Tinkering with a nanobody against a YecA family protein

The target, a YecA family protein from Pseudomonadota (the sequence may be one domain of it): MNKGVLAQATVRASEALDAVYRAFEMPAPSRIEGCPCCIDTRGTDVLLATPLREISGMALWRYVSGAFLTVGDEQDFRYLLPRILDVSVSDPANANNPEIVLGKLSLAGWDSWPPHEKAVIEMFVGAWFELALASDLAEADEGWIGWDAESVLCGAARAGVQLDRWLLRLAAPDAAPVLANIRDRFPRKPSGFWEDVPCAFHAVRVFLDQGRA
The starting binder, a nanobody of 124 residues: DVQLVESGGGLVQPGGSLRLSCAYSGSTFGLRHFDWYRQAPGKERELVAGIRSYSLYYADSTNYADSVKGRFTISRDSAKNTVYLQMNSLKPEDTAVYYCNALKRSLEGITDYWGQGTQVTVSS

Both chains are numbered sequentially from the first residue shown, so the nanobody's numbers do not follow an antibody scheme. Every structure and every effect described here is computed: a structure prediction model judges the interface, and nothing has been measured in a lab.

The nanobody sits on a surface of the target made of helices and the loops between them. One part is rich in acid, with target residues Glu139, Glu142 and Asp148 near two large aromatics, Trp144 and Trp147. Another part is greasier, with target residues Leu17, Val87 and Val89. Between them runs a loop containing the target's Asp91, Pro92 and Asn94. In the starting model, the nanobody's CDR1 reaches the acids through Arg32 and His33, its CDR2 lies along the tryptophans and the loop, and Leu107 in CDR3 covers the greasy patch. Each mutant below is made from the best design so far and compared with it.

The first mutant is L107G, which is expected to be a weaker binder, so the starting design stays in place. Residue 107 is in CDR3, where the binder's leucine rests against the target's Ser14, Leu17 and Val89. Glycine has no side chain to put there and comes only loosely near the target's Thr10 and Ser90. The likely reason is simple: a greasy pocket has lost its greasy partner.

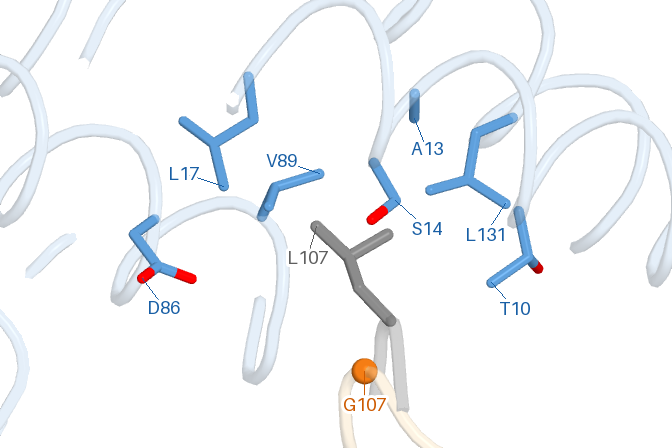
Close-up of L107G, with the old side chain in gray, the new one in orange and the target's residues, including Leu17 and Val89, in blue. Here and below, any dashes link polar atoms that lie close in one sampled model; some don't hold up in repeat predictions, and the text doesn't count them.

Next comes a triple mutant, H33R/L56A/R105F. It is expected to be a stronger binder and becomes the best design so far. In CDR1, His33 made a hydrogen bond to the target's Glu139; Arg33 forms salt bridges with both Glu139 and Glu142 and also lies against the target's Trp144. In CDR2, Leu56 touched the target's Asn94, while Ala56 is only lightly in contact with Pro92 and Asn94. In CDR3, residue 105 has faint contacts both before and after. The binder's unchanged Arg52 also gains a salt bridge to the target's Asp148. A positive charge facing two acids is a plausible source of the gain, but the three substitutions arrive together and cannot be separated here.

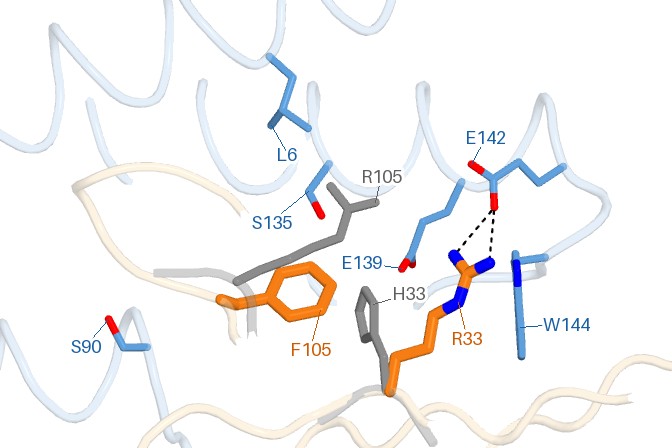
Close-up of H33R and R105F, with the target's Glu139, Glu142 and Trp144 among the residues drawn.

The mutant Y57K is expected to be a weaker binder, and the best design so far is kept. Position 57 is in CDR2, where the binder's tyrosine lies against the target's Phe193. Lysine still lies against Phe193, so the contact survives in name. Nearby, the binder's Tyr58 loses its hydrogen bond to the target's Glu99, while Tyr54 gains a hydrogen bond between its backbone and that of Ala93 in the target. One inference is that a charged, non-aromatic chain is a poorer match for phenylalanine than tyrosine is.

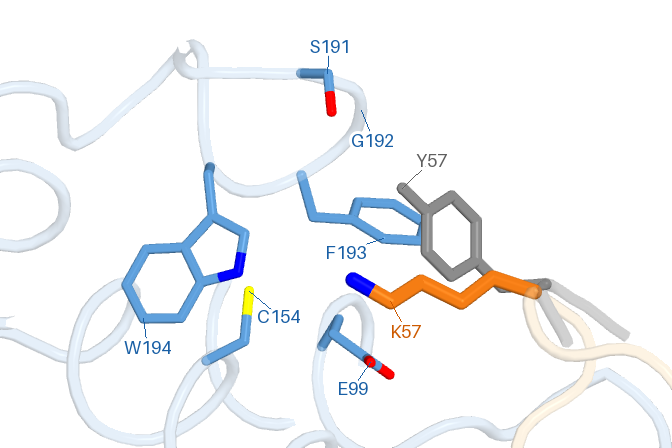
Close-up of Y57K, with the target's Phe193, Glu99 and Trp194 among the residues drawn.

In G30R/D35Q/F105I, two substitutions fall in CDR1 and one in CDR3. This mutant is expected to be a much weaker binder and is not carried forward. On paper Arg30 does well: where glycine only brushed the target's Ser90 and Asp91, arginine forms a salt bridge with Asp148, hydrogen bonds with the backbones of Val89 and Ser90, and contacts Pro92 and Leu131. Ile105 settles against the target's Leu6, and Gln35 has no lasting contact. But the whole binder shifts. Phe29 leaves the target's Val87, Arg33 leaves Trp144, and Arg52 loses its salt bridge with Asp148. The new contacts may simply come at the expense of established ones, though which substitution drives the shift is unclear.

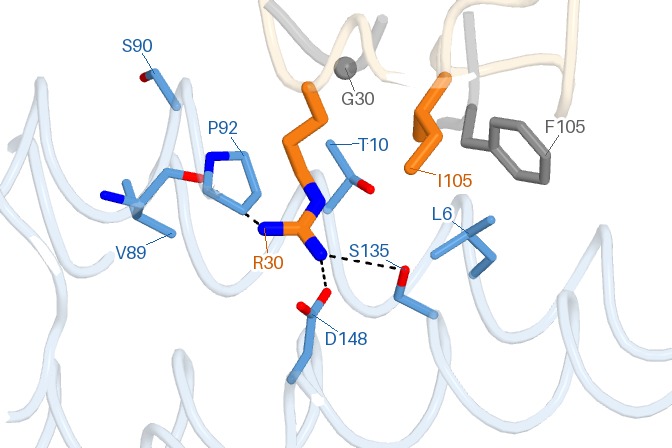
Close-up of G30R and F105I, with the old binder laid onto the new pose and the target's Ser90, Pro92 and Asp148 among the residues drawn.

The mutant S55P is expected to be a much weaker binder, leaving the best design so far unchanged. Ser55 sits in CDR2 and is only lightly in touch with the target's Pro92 and Asn97; proline has no steady contact at all. The larger changes are next door, where the binder's Tyr54 loses its hydrogen bond to the target's Glu139 and its contact with Asp148. Leu107 also leaves the target's Ala13. Since residue 55 had little contact of its own to lose, the harm probably comes through its neighbors.

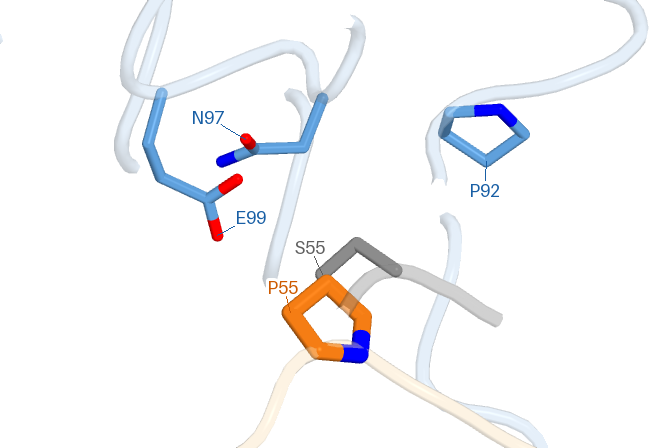
Close-up of S55P, with the target's Pro92, Asn97 and Glu99 drawn.

The mutant R33E reverses the charge at a CDR1 position, and it is expected to be a much weaker binder. The best design so far stays. The binder's Arg33 pairs with the target's Glu139 and Glu142 and lies against Trp144. With glutamate there, the model no longer finds a placement it trusts, so there are no new contacts to read. Like charges repel, and a third acid beside two others is the probable cause.

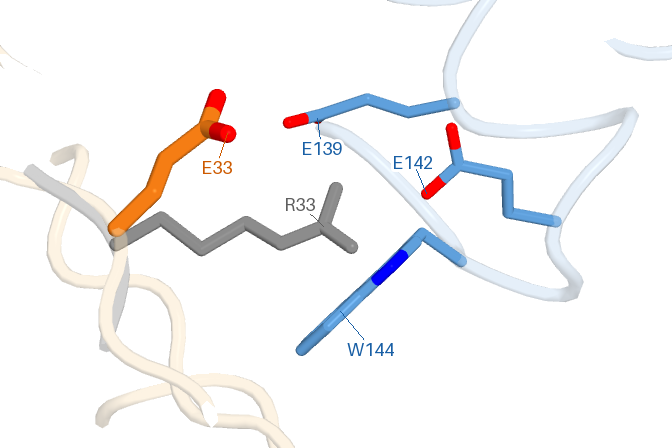
Close-up of R33E laid onto the earlier design's pose, with the target's Glu139, Glu142 and Trp144 drawn.

R52N is a single CDR2 substitution. It is expected to be a weaker binder and is set aside. In the best design so far, Arg52 forms salt bridges with the target's Glu139 and Asp148 and lies against Trp144. Asparagine keeps the contact with Trp144 and a hydrogen bond to Glu139, but, being neutral, it cannot form a salt bridge. Around it, the binder's Tyr58 leaves the target's Ser151, Ser61 loses a hydrogen bond to the backbone of Ile145, and Leu107 leaves Ala13, while Tyr54 gains contact with Glu139. The missing charge is the likeliest explanation.

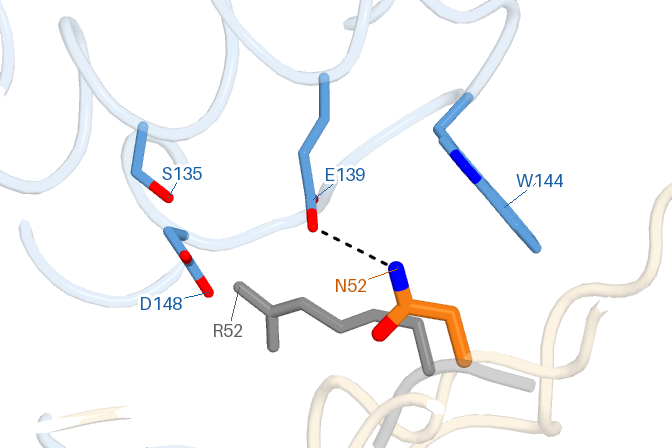
Close-up of R52N, with the target's Ser135, Glu139, Trp144 and Asp148 drawn.

The triple mutant G50D/Y54F/E108D touches CDR2 twice and CDR3 once. It is expected to be a much weaker binder, and the best design so far remains. Before the change, Gly50 lightly meets the target's Trp144, Tyr54 hydrogen bonds to Glu139 and lies against Gly146, Trp147 and Asp148, and Glu108 is loosely near Thr10. Afterward the model offers no placement reliable enough to interpret. Phenylalanine lacks the hydroxyl that lets tyrosine hydrogen bond, and Asp50 adds negative charge to an already acidic neighborhood; either could contribute, and the test does not say which.

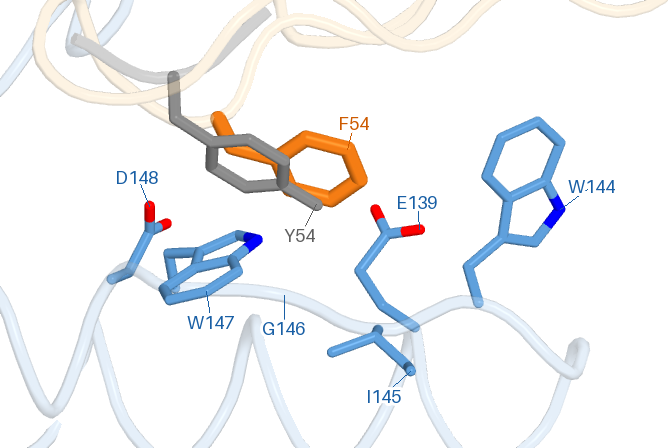
Close-up of Y54F, with the target's Glu139, Trp147 and Asp148 among the residues drawn.

R52G returns to position 52 in CDR2. This mutant is expected to be a much weaker binder, and it is dropped. Glycine leaves only a faint contact with the target's Trp144 and gives up both salt bridges, to Glu139 and Asp148. The binder's Tyr54 also leaves Asp148, Tyr58 leaves Ser151 and Leu107 leaves Ala13. Asparagine at this position has a smaller predicted cost, which fits the idea that its remaining polar contact is worth something.

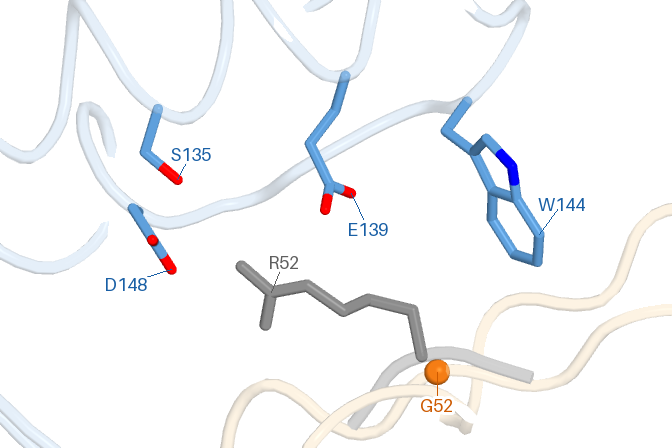
Close-up of R52G, with the target's Ser135, Glu139, Trp144 and Asp148 drawn.

In R33N/R52H/S55R, one CDR1 residue and two CDR2 residues change together. The mutant is expected to be a much weaker binder, so nothing is carried forward. It replaces both Arg33 and Arg52, the binder's two partners for the target's Glu139, and puts a large charged chain where a small serine stood near Pro92 and Asn97. The model has no dependable placement for the result. Losing the positive charge of Arg33 may well matter, but the three effects cannot be told apart.

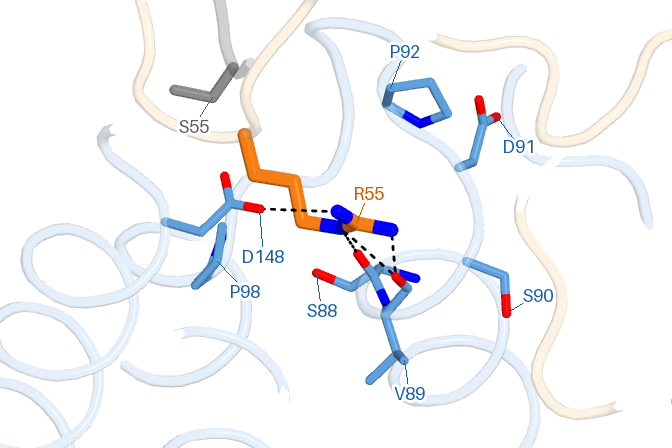
Close-up of S55R, with the target's Asp91, Pro92 and Asp148 among the residues drawn.

The mutant K104R swaps one positively charged CDR3 residue for another. It is expected to be a stronger binder and becomes the best design so far. The contacts do not explain why: neither the old lysine nor the new arginine has a steady contact with the target, and no other contact is seen to change. The result is best taken as a prediction without a mechanism.

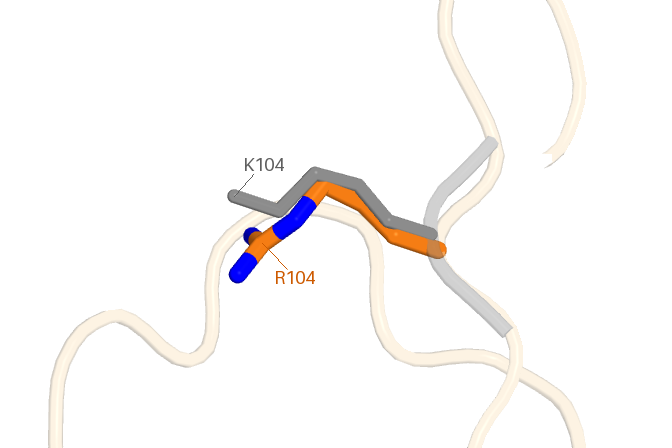
Close-up of K104R, where no target residue is close enough to be drawn.

R33N/L107D/G109A combines one CDR1 substitution with two in CDR3. It is expected to be a much weaker binder, and the best design so far holds. Arg33 holds the target's Glu139 and Glu142, Leu107 lies among Ala13, Ser14, Leu17 and Val89, and Gly109 is only loosely near Thr10. With all three replaced, no trustworthy placement emerges. An aspartate is a poor fit for a greasy patch, and asparagine cannot replace arginine's charge, but their shares of the damage are unknown.

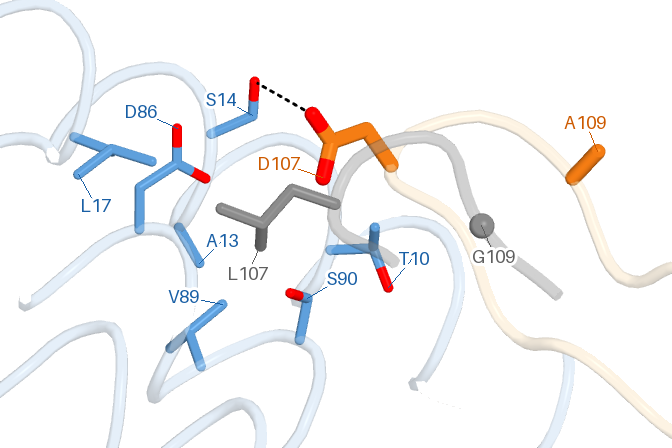
Close-up of L107D and G109A, with the target's Ala13, Leu17 and Val89 among the residues drawn.

The mutant R32H changes the CDR1 residue beside Arg33. It is expected to be a much weaker binder and is not kept. Arg32 does three things at once: it forms a salt bridge with the target's Asp148, hydrogen bonds to the backbone of Ser90 and lies against Pro92. Histidine keeps only the contact with Pro92. It is shorter and carries less positive charge than arginine, which probably explains the lost polar contacts.

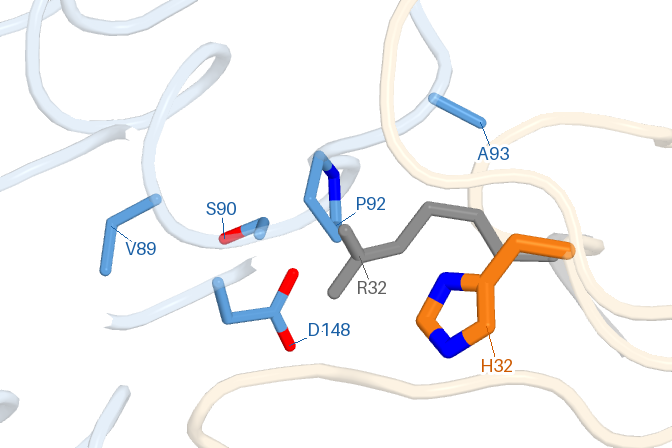
Close-up of R32H, with the target's Ser90, Pro92 and Asp148 among the residues drawn.

R33H restores the starting residue at position 33 while leaving the rest of the best design so far intact. The mutant is expected to be a much weaker binder. Histidine hydrogen bonds to the target's Glu139 but has no salt bridge to Glu139 or Glu142 and no packing on Trp144. The binder's other arginines suffer too: Arg32 loses its hydrogen bond to the backbone of Ser90, and Arg52 loses its salt bridge with Asp148. Because this is a single substitution, it supports the idea that Arg33's full charge matters in this design.

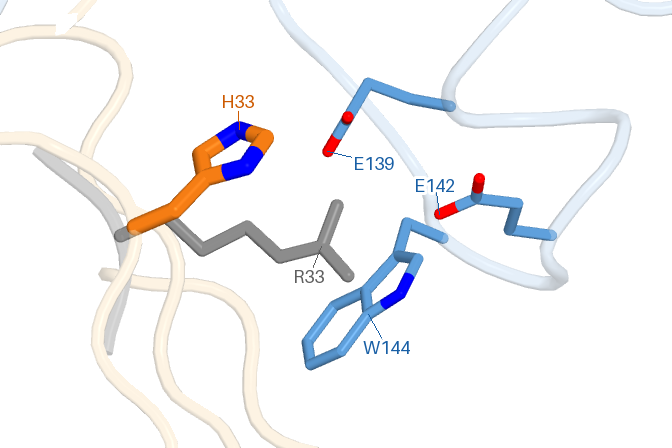
Close-up of R33H, with the target's Glu139, Glu142 and Trp144 drawn.

The same histidine appears with two CDR2 substitutions in R33H/S53T/A56P. This mutant is expected to be a weaker binder, and the best design so far stands. His33 again offers only a hydrogen bond to the target's Glu139, and Arg52 again loses Asp148. Pro56 does gain contact with the target's Ala93 and Ala95, Thr53 comes lightly near Ala93, and the backbone of Gly30 hydrogen bonds to Asp91. The predicted loss is smaller than for R33H alone, so the extra contacts may offset part of it, though which companion helps is unresolved.

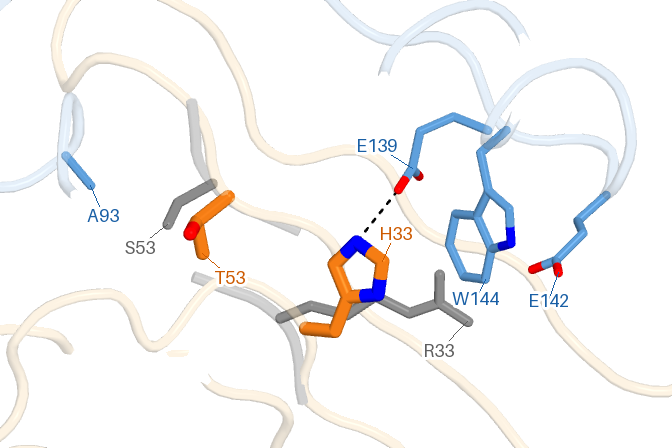
Close-up of R33H and S53T, with the target's Ala93, Glu139, Glu142 and Trp144 drawn.

G30N/R33K/A59V changes two CDR1 residues and one in CDR2. It is expected to be a much weaker binder and is not adopted. Lys33 keeps a salt bridge with the target's Glu139 but loses the one with Glu142 and the contact with Trp144. Asn30 gains contact with the target's Ser90 and Asp91, and Val59 stays at the fringe. The binder's Arg32 loses its hydrogen bond to the backbone of Ser90. Lysine is positive but seems unable to cover everything arginine does, although its neighbors may share the blame.

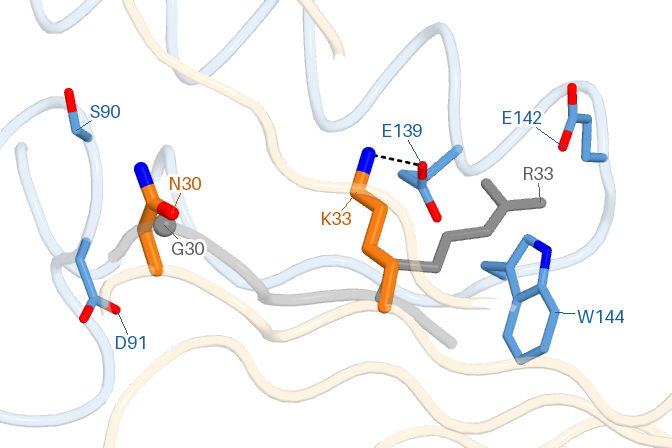
Close-up of R33K and G30N, with the target's Asp91, Glu139, Glu142 and Trp144 among the residues drawn.

The best design overall is therefore the start plus H33R, L56A, R105F and K104R, and it is expected to be a much stronger binder than the starting nanobody.

The final sequence: DVQLVESGGGLVQPGGSLRLSCAYSGSTFGLRRFDWYRQAPGKERELVAGIRSYSAYYADSTNYADSVKGRFTISRDSAKNTVYLQMNSLKPEDTAVYYCNALRFSLEGITDYWGQGTQVTVSS

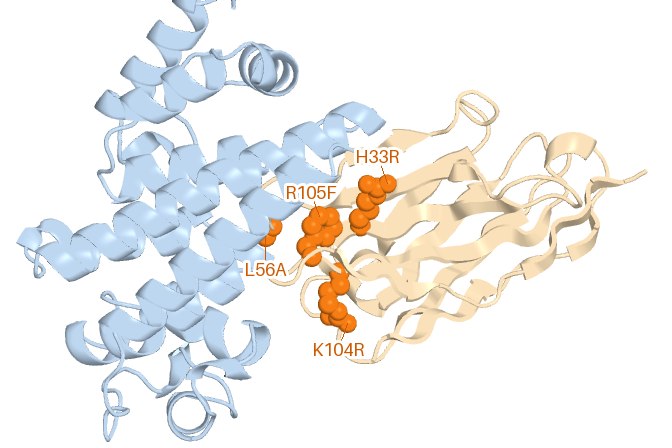
The whole final complex, with the target in pale blue, the binder in pale orange and the side chains that differ from the start as orange spheres.

What does this target want from a binder? The predictions favor three arginines, at binder positions 32, 33 and 52, set against the target's Glu139, Glu142 and Asp148. Single substitutions support each one, and position 33 is the most thoroughly tested: histidine and glutamate do worse alone, and asparagine and lysine do worse in company. Avoid negative charge there, and do not count on a neutral or smaller polar residue to stand in.

Position 107 favors a greasy side chain against the target's Ala13, Leu17 and Val89; glycine costs binding in the model, and aspartate appears only in a failed combination. Position 57 favors an aromatic over lysine beside Phe193. Tyr54 looks valuable for its contacts with Glu139 and Trp147, but its one direct test is mixed with other changes. Position 55 favors serine over proline, even though it touches little.

Other lessons are looser. Gly30 was replaced only in combinations, and those did worse even when they added contacts. Ala56 and Phe105 came in alongside Arg33, so their own value is unproven, and Arg104 helps for no visible reason. Tyr58, Ser61 and Asn63 make contacts in the final model but were never varied. The safest course the predictions suggest is to protect the arginines and the greasy CDR3 contact first, and to be wary of new contacts that pull the binder away from them.